Substitutions in a nanobody designed against ribonuclease VapC

The target was the bacterial ribonuclease VapC: MILLDSSAWIEYFTKGPLSKEITHTIKSEEDILVPTIVIFEVYRKIKQLVSAEEGLIATAFLSSFDSIELTREIALSAADLSSEHHLGMADSFILATAQHHNALLITLDHDFIKIPGVKVLKRK

The starting nanobody, numbered sequentially like the target, was: EVQLVESGGGLVQPGGSLRLSCTASGMISKILGMGWYRQAPGNQRELAATIFTGQPPRYADSVKGRFTISRDKNTVYLQMNSLKPEDTAVYYCHLVALLSGYGIKRYWGQGTQVTVSS

No measurements enter this account; every structure and outcome is a computed prediction.

The first candidate changed the binder's T to A at position 53 in CDR2 and S to P at position 100 in CDR3. The pair was predicted to boost binding and became the template. Threonine had only grazed target A60 and S63, whereas the smaller alanine settled against A60. Position 100 made no lasting contact either way, but binder Y102 now lay against target I26, K27 and F61, perhaps because proline restrained the loop.

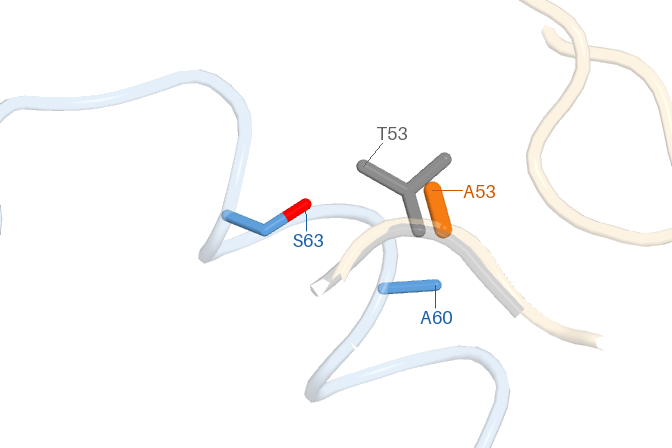
T to A at binder position 53 near target A60 and S63, with the old side chain gray, the new one orange and target residues blue. Throughout, dashed lines are the polar contacts of just the one model drawn; the discussion ignores those that don't recur across predictions.

A to P at position 53 came with Y to L at position 102, and the calculation strongly disfavored them. No reliable binding arrangement emerged. In the template, the alanine had touched target A60 and the tyrosine had covered I26, K27 and F61. Proline could have distorted CDR2, or leucine could have been a poor substitute for the broad ring.

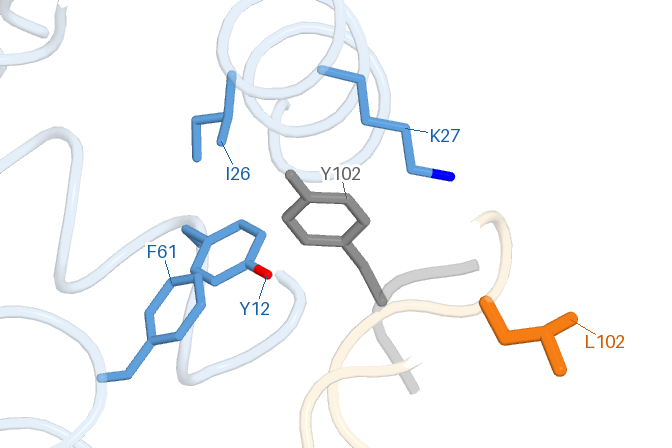
Y to L at binder position 102, with target Y12, I26, K27 and F61.

F to W at position 52, together with R to Q at position 106, was expected to hurt greatly. The complex could not be modelled with confidence. Binder F52 had rested on target L56 and I57, where tryptophan may have been too bulky. Binder R106 had formed a salt bridge with target E54, which neutral glutamine could not reproduce.

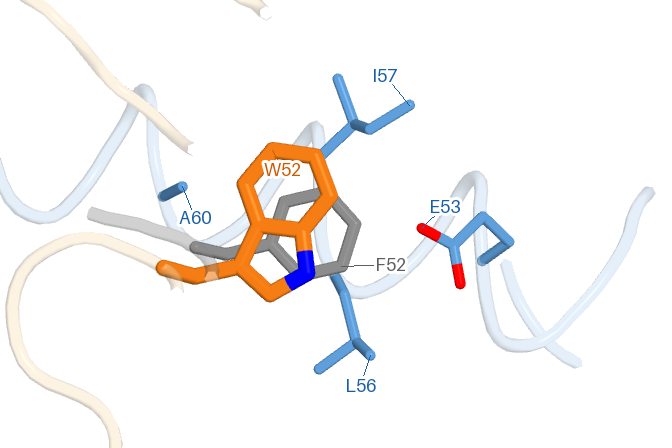
F to W at binder position 52, with target E53, L56, I57 and A60.

Two CDR3 substitutions, G to R at position 101 and I to Y at position 104, gave a large predicted loss. The binder's placement became uncertain, although the original residues had merely brushed target K27 and I57, respectively. Arginine may have been repelled by the lysine, or tyrosine may have lacked room, but such slight contacts explained little.

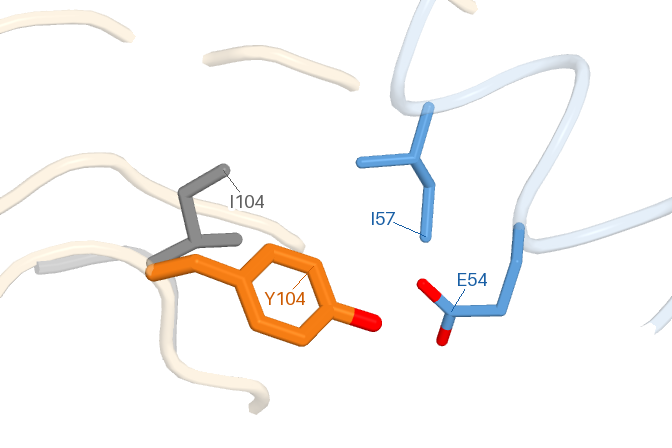
I to Y at binder position 104, overlaid on the template's pose, with target E54 and I57.

The next candidate carried L to F at position 32 in CDR1 and H to F at position 94 in CDR3. It was predicted to diminish binding sharply and yielded no dependable complex. Binder L32 had fitted against target A60 and F61, a nonpolar spot that a rigid ring might have crowded. Binder H94 had lain just within reach of target E53, an acid with little to gain from phenylalanine.

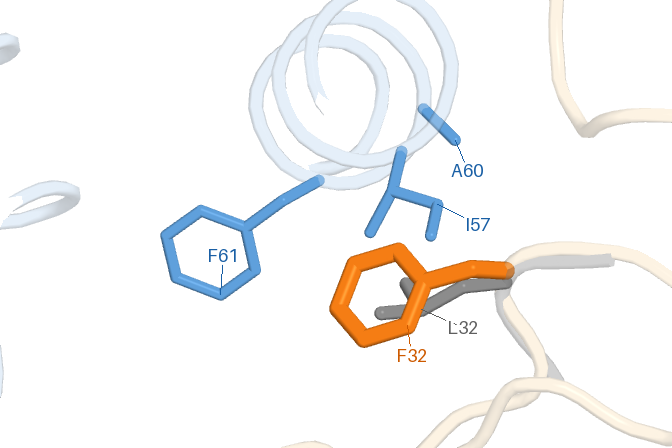
L to F at binder position 32, overlaid on the template's pose, with target I57, A60 and F61.

K to R at position 30 in CDR1 and F to Y at position 52 were favored by the calculation, and both entered the template. Arginine leaned on target S64 as lysine had. Tyrosine kept the ring's contacts with target L56 and I57 and added a hydrogen bond to E53. That bond was the likeliest source of the gain, though neither substitution was tested alone.

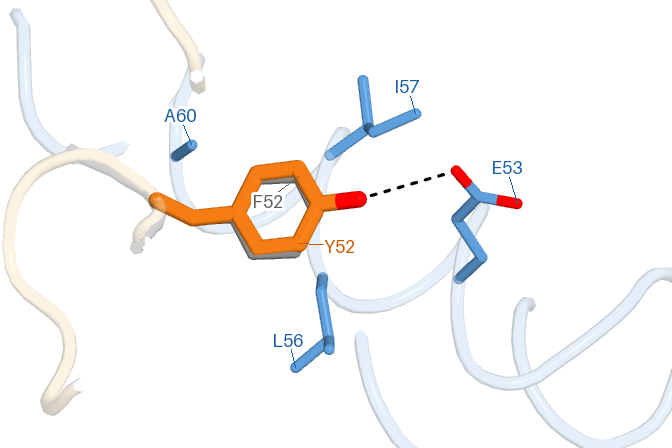
F to Y at binder position 52, with target E53, L56, I57 and A60.

With L to K at position 98 and Y to F at position 102, the candidate was expected to have reduced affinity. Neither new CDR3 residue stayed in touch with the target. Leucine's contact with target F61 disappeared, as did tyrosine's contacts with I26 and K27 and its backbone hydrogen bond to Y12. Since phenylalanine offers the same backbone, the loop had probably shifted, perhaps because charged lysine suited the nonpolar surface poorly.

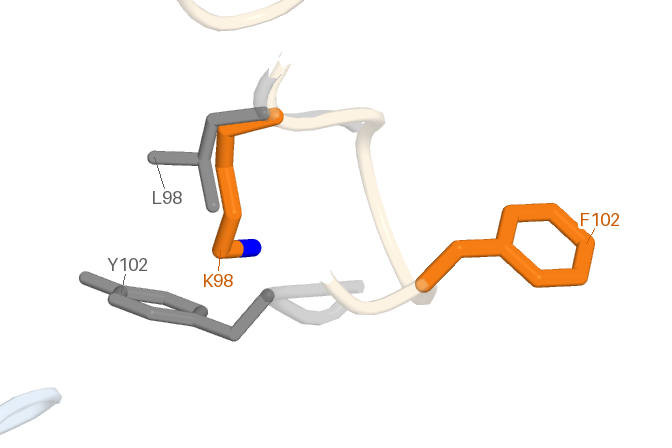
Y to F at binder position 102 and L to K at position 98, with the old binder overlaid on the new pose and no target residue near enough to draw.

R to M at position 30 and A to G at position 53 were expected to hurt substantially. No trustworthy model of the complex resulted. Methionine put a nonpolar side chain where arginine had met the polar target S64. Glycine removed the methyl group that had touched target A60 and may also have loosened CDR2.

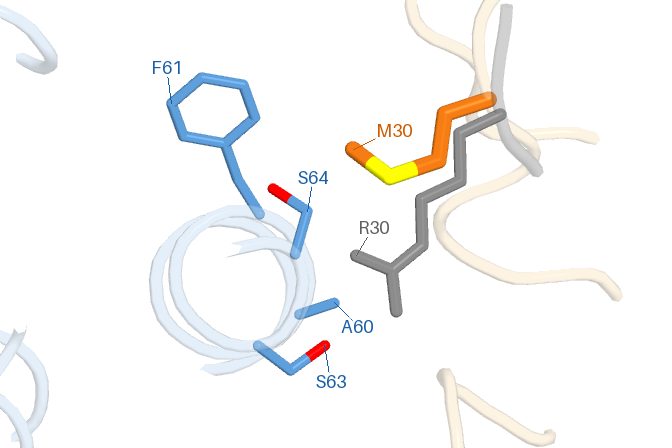
R to M at binder position 30, overlaid on the template's pose, with target A60, F61, S63 and S64.

Combining L to F at position 32 with Y to F at position 102 produced a heavy predicted loss. The calculation found no convincing way to seat the binder. Leucine's fit against target A60 and F61 and tyrosine's hold on Y12, I26 and K27 were both at stake. Each substitution had already appeared in a disfavored pair, so suspicion fell on both.

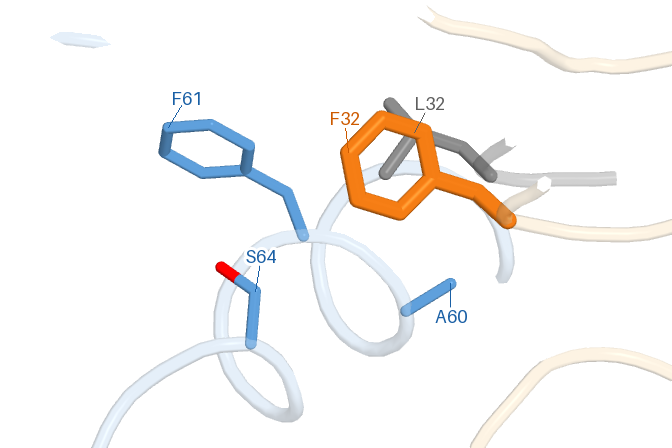
L to F at binder position 32, with target A60, F61 and S64.

In CDR2, A to M at position 53 and Q to V at position 55 were predicted to diminish binding. Methionine reached beyond target A60 to S63 and S64, and binder Y52 also gained contact with A60. Valine still touched target L56, but could not make glutamine's hydrogen bonds to the L56 backbone and to T59. The extra packing apparently did not repay those lost bonds.

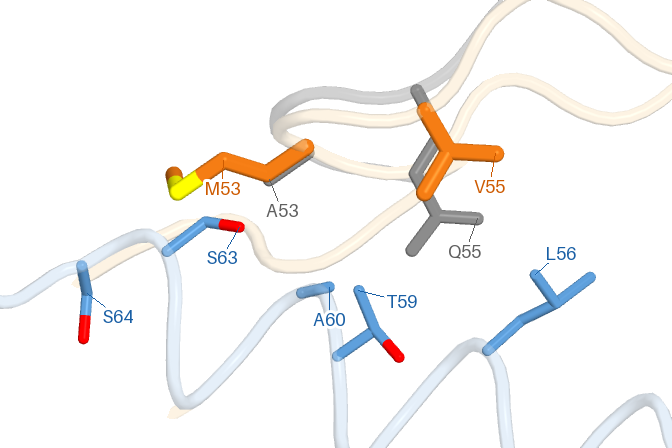
A to M at binder position 53 and Q to V at position 55, with target L56, T59, A60, S63 and S64.

S to L at position 29 in CDR1 and K to E at position 105 in CDR3 were expected to help, and the template took on both. Neither position held a lasting contact with the target before or after, so the contacts did not explain the gain. An indirect effect on loop shape or charge was possible.

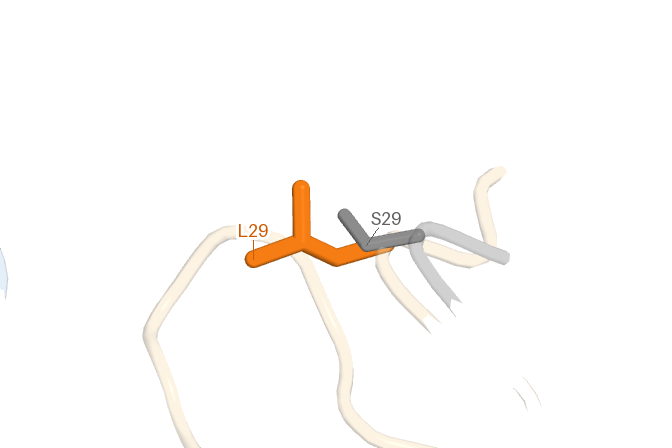
S to L at binder position 29, with no target residue near enough to draw.

For L to V at position 32 with Y to F at position 52, the predicted loss was large. The binding arrangement could not be established. Shorter valine may have failed to reach target A60 and F61, while phenylalanine lacked the hydroxyl that had bonded to target E53. Earlier templates had tolerated F52, which cast more suspicion on the valine.

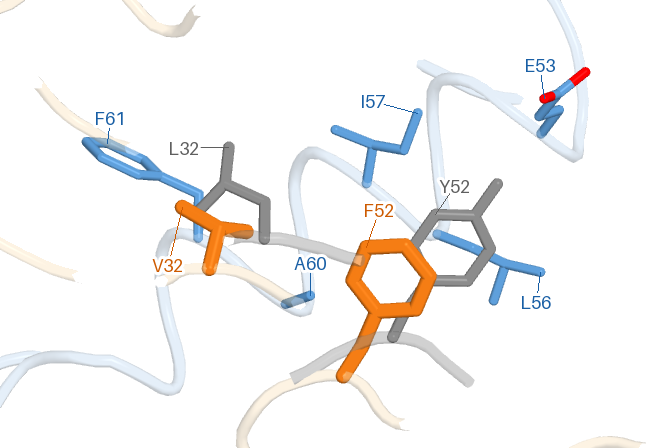
L to V at binder position 32 and Y to F at position 52, with target E53, L56, I57, A60 and F61.

G to F at position 54 in CDR2, paired with V to M at position 96 in CDR3, was disfavored by the calculation. Phenylalanine lay against target S63 and S64, where glycine had only skimmed S63, and methionine kept valine's contact with I57. However, binder Y52 lost its hydrogen bond to target E53, and binder Q55 lost its bond to target T59. The added bulk may have nudged CDR2 out of alignment.

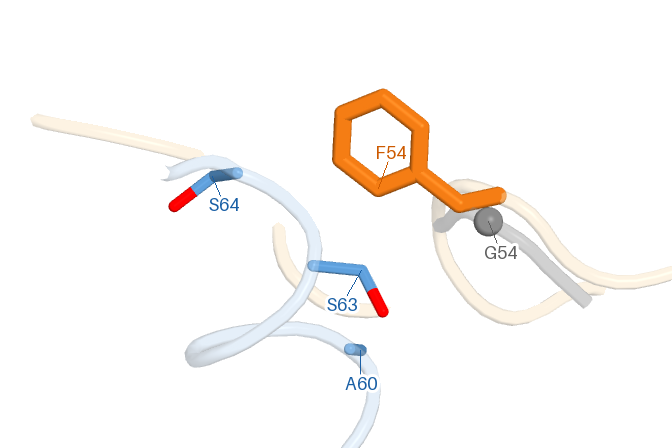
G to F at binder position 54, with target A60, S63 and S64.

G to D at position 101 and R to H at position 106 were expected to enhance affinity, and this candidate became the template. Aspartate lightly touched target T23 and K27, where glycine had by then made no steady contact. Histidine replaced arginine's salt bridge to target E54 with a hydrogen bond, so that salt bridge was evidently dispensable. A negative charge near K27 may have helped, consistent with the poor showing of the R101 candidate.

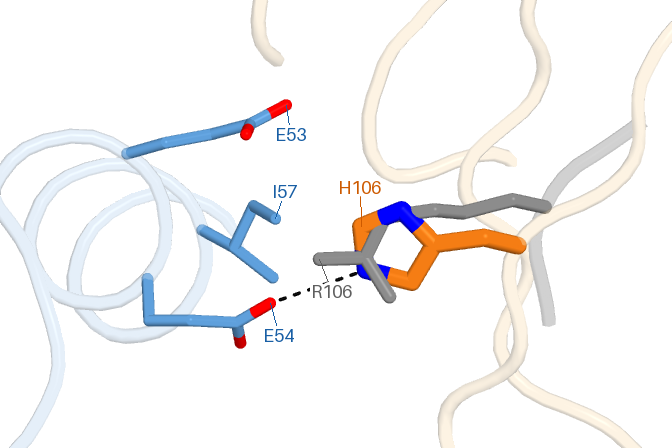
R to H at binder position 106, with target E53, E54 and I57.

L to F at position 32 and Y to W at position 52 were strongly disfavored by the calculation. The binder had no credible placement. Leucine had met target A60 and F61, while tyrosine had covered L56 and I57 and bonded to E53. Both replacements were bulkier, and their repeated appearance in disfavored pairs suggested limited room along this target helix.

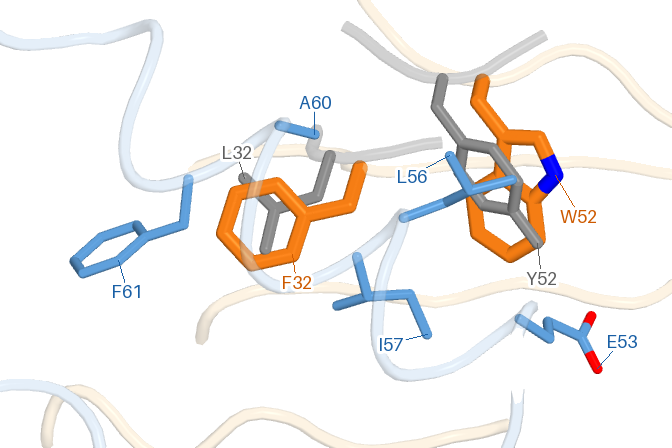
Y to W at binder position 52 and L to F at position 32, with target E53, L56, I57, A60 and F61.

L to M at position 32 and L to V at position 98 were expected to reduce affinity considerably. Both new residues still touched target F61, but position 32 lost A60. Binder I104 moved onto target F61 while binder Y102 lost contact with it. Nonpolar character alone seemed insufficient here, and the shape of one or both leucines probably mattered.

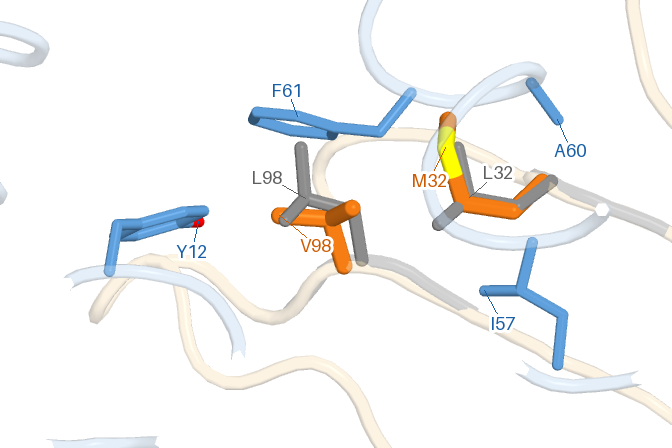
L to M at binder position 32 and L to V at position 98, with target Y12, I57, A60 and F61.

The best design was the template that had acquired D101 and H106, and it also retained L29, R30, Y52, A53, P100 and E105. It was predicted to bind far better than the starting nanobody, with a confidently modelled interface.

Its sequence was: EVQLVESGGGLVQPGGSLRLSCTASGMILRILGMGWYRQAPGNQRELAATIYAGQPPRYADSVKGRFTISRDKNTVYLQMNSLKPEDTAVYYCHLVALLPDYGIEHYWGQGTQVTVSS

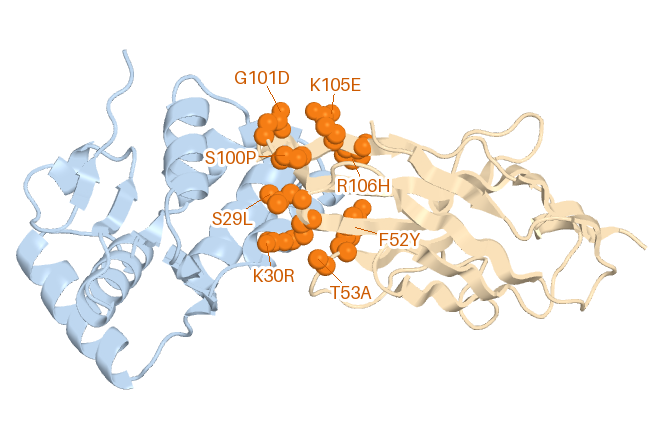
The whole final complex, with the target pale blue, the binder pale orange and side chains differing from the start shown as orange spheres.

The predictions favored closely fitting nonpolar side chains along the target's helical face. Binder L32 met target A60 and F61, binder L98 met F61, and binder V96 met I57, while small A53 accompanied a gain. Aromatic Y102 covered target T23, I26, K27 and F61 and made a backbone hydrogen bond to Y12. Beside it, binder I104 rested on target F13.

Around this core, the predictions favored hydrogen-bonding side chains. Binder Y37 and Y52 bonded to target E53, with the Y52 ring also covering L56 and I57. Binder Q55 bonded to target T59 and the L56 backbone, binder R30 to target S64, and binder H106 to target E54.

The calculations argued against replacing binder L32, L98 or Y102, putting tryptophan at 52, adding bulk at 53 or 54, or using proline or glycine at 53. Because substitutions always came in pairs, these cautions remained inferences. Overall, the predictions favored a snug fit with intact hydrogen bonds over extra contact bought with larger side chains.